# A nanobody against the N-terminal face of RelE

The surface this nanobody covers on RelE, a bacterial mRNA interferase, is made of an N-terminal strand and the helices that follow it, with hydrophobic side chains lying among lysines and glutamates. All structures and binding outcomes here are computed, and none has been measured.

The RelE sequence: MTYSLKFHEKALKEWKTLGEPIKTQLKKKLAERLENPHVQADRLSRFSTALYKIKLRSVGYRLVYEVNDDEITVLVLSVGKRDKLQVYENAINRIN

The starting nanobody: EVQLVESGGGLVQAGGSLRLSCVASGITVSDHFLAWYRQPPGNERDWVATIYDDLILYADSVKGRFTVSRDNAKNTLYLQMNSLEPEDTATYYCWDQQSKIWGQGTLVTVSS

Numbering runs sequentially along each chain, without an antibody scheme. The binder's CDR3 and framework lie against the target's strand, Ser4 to Phe7. CDR1 reaches across to the target's Leu12, and CDR2 meets the helices around its Trp15 and Lys27.

## The CDR loops around the strand and first helix

Round 1 makes T28D+S99N, and the modelling suggests poorer binding to the target. Neither binder position, one in CDR1 and one in CDR3, touches RelE consistently before or after, so the contacts do not explain the loss. The starting design stays.

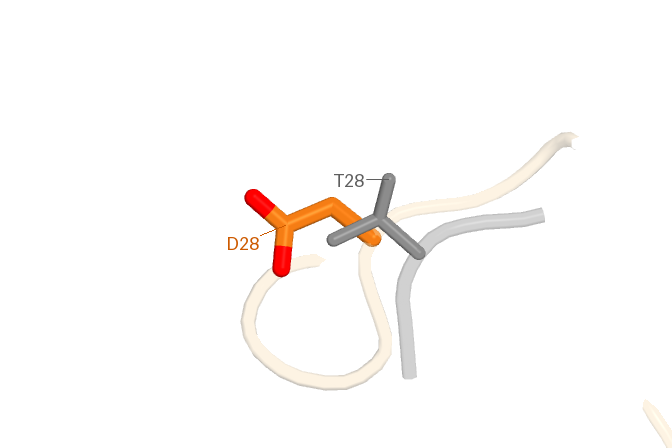
The T28D site, with no target residue near enough to draw; close-ups show the old side chain in gray, the new one in orange and target residues in blue. Dashes in these pictures mark polar contacts in a single prediction; a bond that most other predictions lack is treated as absent in the text.

In round 2, I56L+Q97L is predicted to compromise affinity severely. The binder's Ile56 only grazes target Lys27, whereas its Gln97 rests on target Lys6 and hydrogen-bonds to the backbone of Phe7. Leucine cannot make that bond, but the variant has no reliable placement, and this pair cannot separate the two effects.

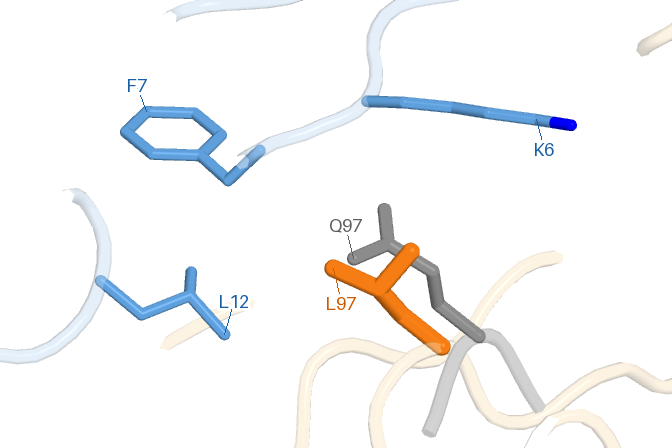
Q97L beside target Lys6, Phe7 and Leu12.

Where F33L+Q98N is made, in round 3, computed affinity drops sharply. The binder's Phe33 covers target Leu5, Lys6, Phe7 and Leu12, and the smaller leucine keeps only the last two. Shortening Gln98 loses a glancing contact with target Glu9. Gains elsewhere, including a hydrogen bond from binder Tyr52 to the target's Leu12 backbone, evidently do not compensate. Either substitution could be responsible.

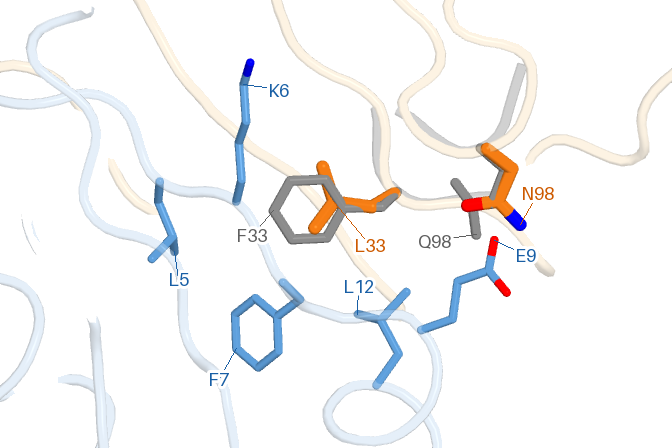
F33L+Q98N with target Leu5, Lys6, Phe7, Glu9 and Leu12.

With Y52D+Q98L in round 4, the modelled hold on RelE loosens greatly. The binder's Tyr52 ring lies against target Leu12 and Lys16, and aspartate would bring a charge toward that leucine while covering much less of it. That is only a plausible cause, since Gln98 changes too and the new geometry is uncertain.

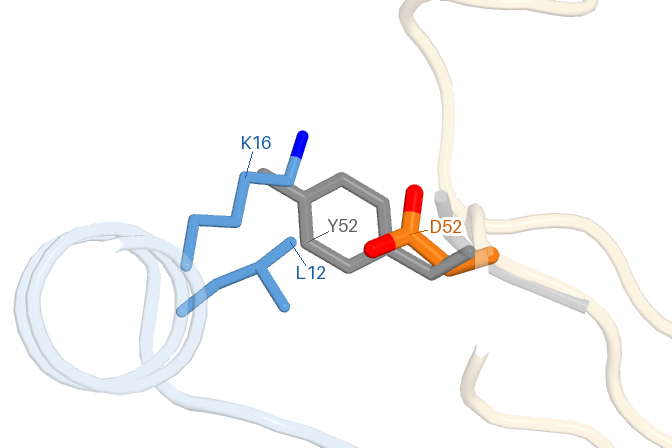
Y52D near target Leu12 and Lys16.

Judged against the best design so far, still the original, round 5's Y52H+Q97R confers much weaker predicted binding. No dependable complex emerges. Histidine offers target Leu12 a smaller, more polar ring, and arginine would put a positive charge beside target Lys6; either might hurt.

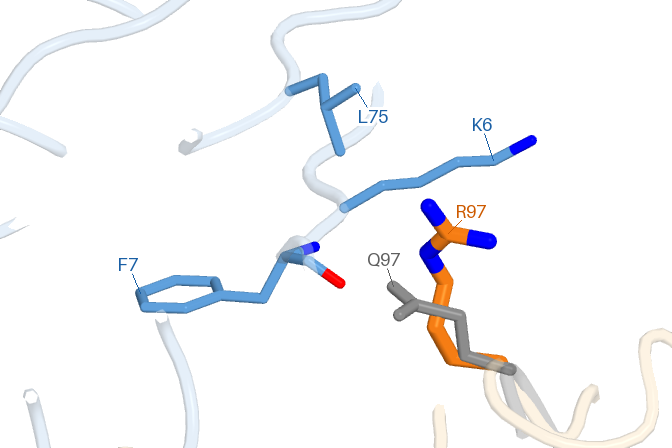
Q97R laid onto the earlier design's pose, with target Lys6, Phe7 and Leu75.

In round 6, the computed effect of W95L on binding is strongly negative. The binder's Trp95 leans on target Lys6, and with leucine the model cannot settle on a binding mode. An indole gives a lysine's long chain a broad face to lie on, which leucine probably cannot replace.

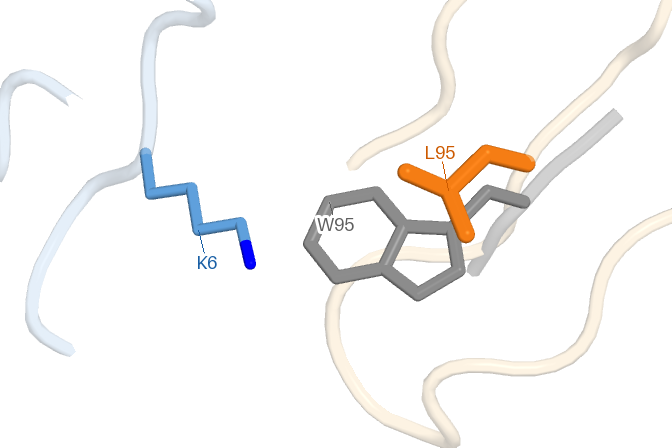
W95L next to target Lys6.

Round 7 takes Q97L alone, and the calculation suggests far poorer binding. Again the nanobody cannot be placed reliably, so this substitution is damaging even without I56L. The likely reason is loss of the glutamine amide that bonds to the target's Phe7 backbone.

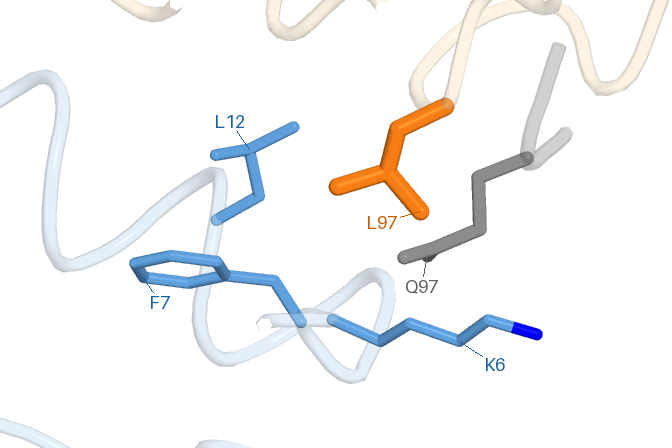
The single substitution Q97L with target Lys6, Phe7 and Leu12.

The F33W substitution of round 8 is expected to compromise affinity badly. The binder's Phe33 already fits against the target's strand and Leu12, and tryptophan yields no convincing arrangement. The site may simply lack room for the larger ring.

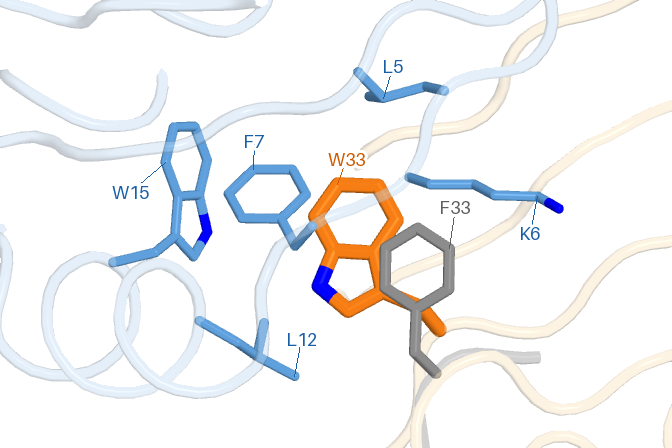
F33W among target Leu5, Lys6, Phe7, Leu12 and Trp15.

Where Q98V is made, in round 9, predicted affinity falls steeply. The binder's Gln98 merely brushes target Glu9 and Leu12; valine keeps no lasting contact, and binder Asp53 leaves target Lys16. These small changes hardly explain so large a loss, though a beta-branched residue might alter the shape of CDR3. No substitution has yet been kept.

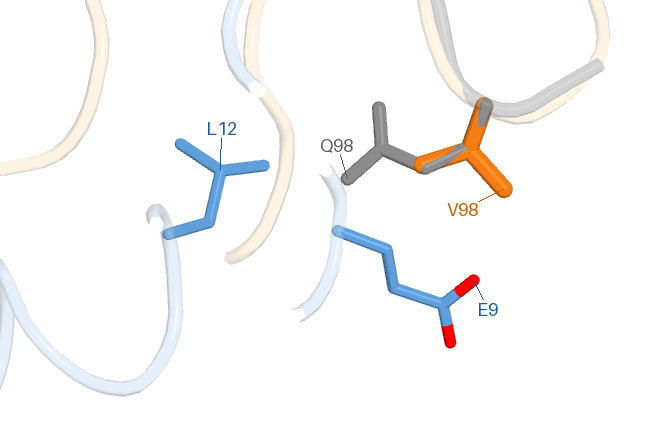
Q98V with target Glu9 and Leu12.

## CDR2 against the helices

With D54E+L57Y in round 10, the predicted hold on the target tightens, and this becomes the best design so far. The binder's Leu57 touches target Lys27 and Leu30, whereas tyrosine reaches Leu5, Ala31 and Leu34 and hydrogen-bonds to the Lys27 backbone. Binder Glu54 stays against target Lys23 but gives up the aspartate's salt bridge to it and its hydrogen bond to Trp15.

The binder's neighbouring Asp53 takes over the bond to target Trp15, while some framework contact with target Ser4 and Leu34 is lost. Fuller coverage of the hydrophobic patch is an attractive explanation, but the gain belongs to the pair.

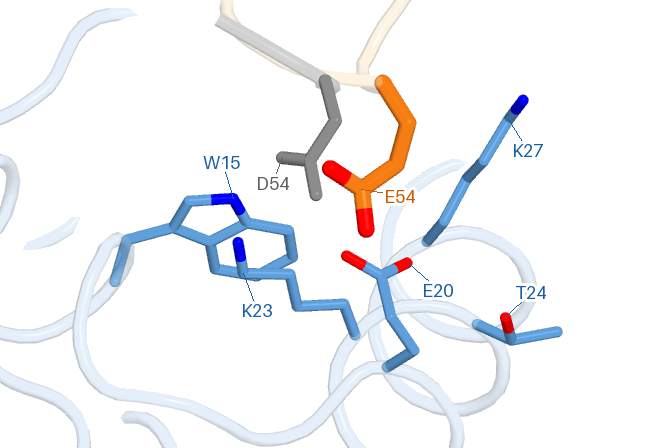
D54E with target Trp15, Glu20, Lys23, Thr24 and Lys27.

Judged against this new design, round 11's D53L+Y57V confers greatly diminished binding in the model, with no trustworthy placement. Leucine cannot reproduce the hydrogen bond to target Trp15 or the salt bridge to Lys23 that binder Asp53 now makes. Valine is also probably too short to span the tyrosine's patch.

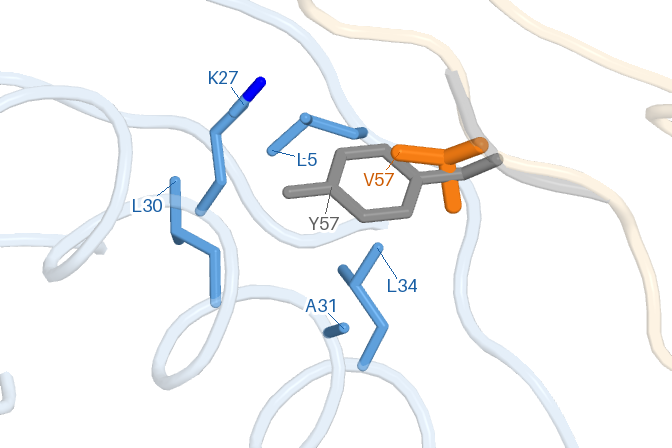
Y57V facing target Leu5, Lys27, Leu30, Ala31 and Leu34.

In round 12, the predicted effect of D53I alone is heavily negative. The binder's aspartate engages target Trp15 and Lys23, while isoleucine only skims Lys16. An indole NH and a lysine amine are natural partners for a carboxylate, which suggests that this site needs polar chemistry.

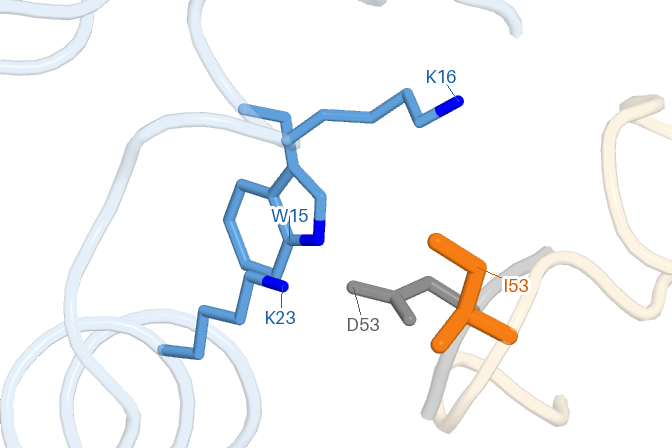
D53I with target Trp15, Lys16 and Lys23.

Evaluating L55M in round 13 suggests much poorer computed binding. Methionine meets the same target residues as leucine, Phe7, Trp15 and Lys27, but binder Asp53 no longer nestles against target Trp15, nor binder Glu54 against Lys23. The longer, unbranched chain may nudge the loop out of position. The D54E+L57Y design stands.

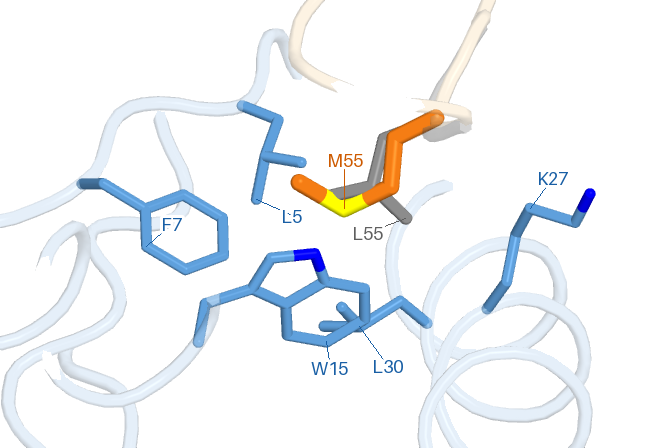
L55M amid target Leu5, Phe7, Trp15, Lys27 and Leu30.

## The hydrophobic surface between strand and helices

In round 14, F33L is predicted to boost affinity, and it is carried forward. Leucine keeps target Lys6 and Phe7 while releasing Leu5 and Leu12. Meanwhile binder Tyr52 gains target Phe7, binder Leu55 gains target Leu30, and binder Asp60 is no longer close to the like charge of target Glu35.

A smaller residue may let CDR2 settle closer, which would also fit the tryptophan result. The same substitution was part of round 3's loss, but there it came with Q98N and without D54E+L57Y, and either difference could matter.

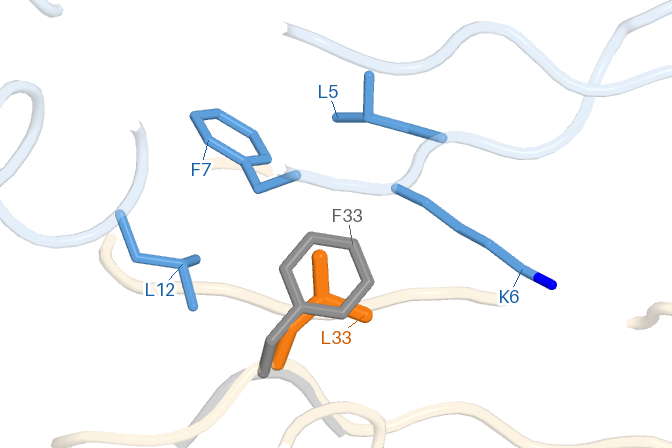
F33L beside target Leu5, Lys6, Phe7 and Leu12.

Where Y57R is made, in round 15, expected affinity plunges, and the complex is no longer well defined. Arginine has the length to replace the binder's tyrosine, but its charge is presumably unwelcome against target Leu5, Ala31 and Leu34.

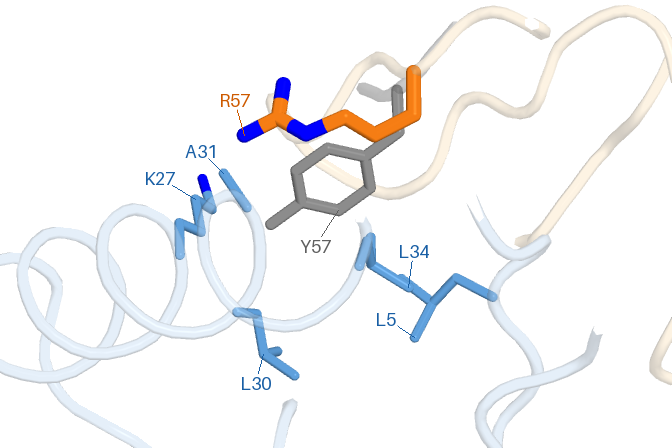
Y57R with target Leu5, Lys27, Leu30, Ala31 and Leu34.

With Y57F in round 16, the modelled hold is essentially unchanged, and tyrosine stays. Phenylalanine loses the hydrogen bond to the target's Lys27 backbone, keeps Leu5, Ala31 and Leu34, and adds Leu30. The ring therefore seems to matter more than the hydroxyl, although the added contact may offset the lost bond.

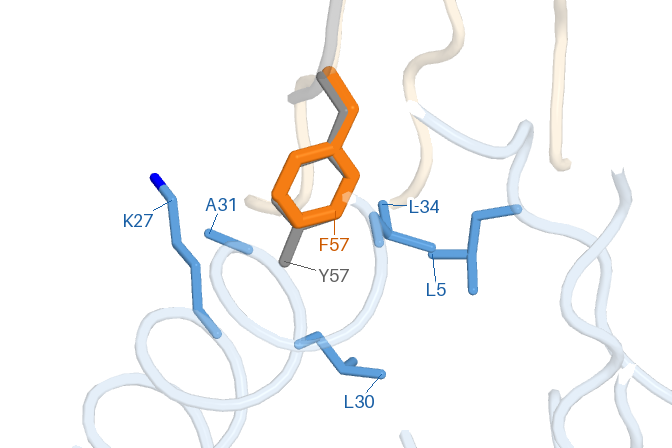
Y57F with target Leu5, Lys27, Leu30, Ala31 and Leu34.

## The whole interface

The best design overall is that of round 14, F33L+D54E+L57Y. It is predicted to bind far better than the start, through a confidently modelled interface.

Its sequence: EVQLVESGGGLVQAGGSLRLSCVASGITVSDHLLAWYRQPPGNERDWVATIYDELIYYADSVKGRFTVSRDNAKNTLYLQMNSLEPEDTATYYCWDQQSKIWGQGTLVTVSS

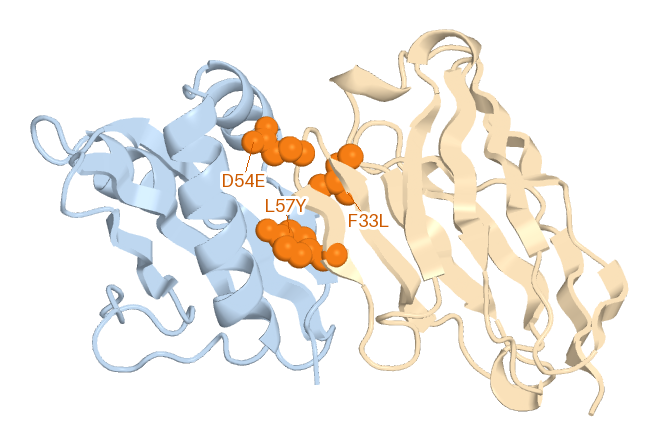
The final complex, with RelE in pale blue, the nanobody in pale orange and the side chains changed by F33L+D54E+L57Y as orange spheres.

On RelE's helices, the predictions favor an aromatic ring at binder position 57, tyrosine or phenylalanine, bridging from target Ala31 and Leu34 to Leu5. They favor leucine at 55 against target Phe7 and Trp15, and aspartate at 53, which in the final model bonds to target Trp15 and pairs with Lys16 and Lys23. The binder's Tyr52 and Glu54 look worth keeping, though neither position was changed alone.

Along the strand, they favor binder Trp95 on target Lys6, the binder's Gln97 amide at the target's Phe7 backbone, glutamine at 98 and, with this CDR2, a compact leucine at 33. They argue against extra bulk at 33, arginine at 57, methionine at 55, and aliphatic replacements at 53, 95, 97 or 98.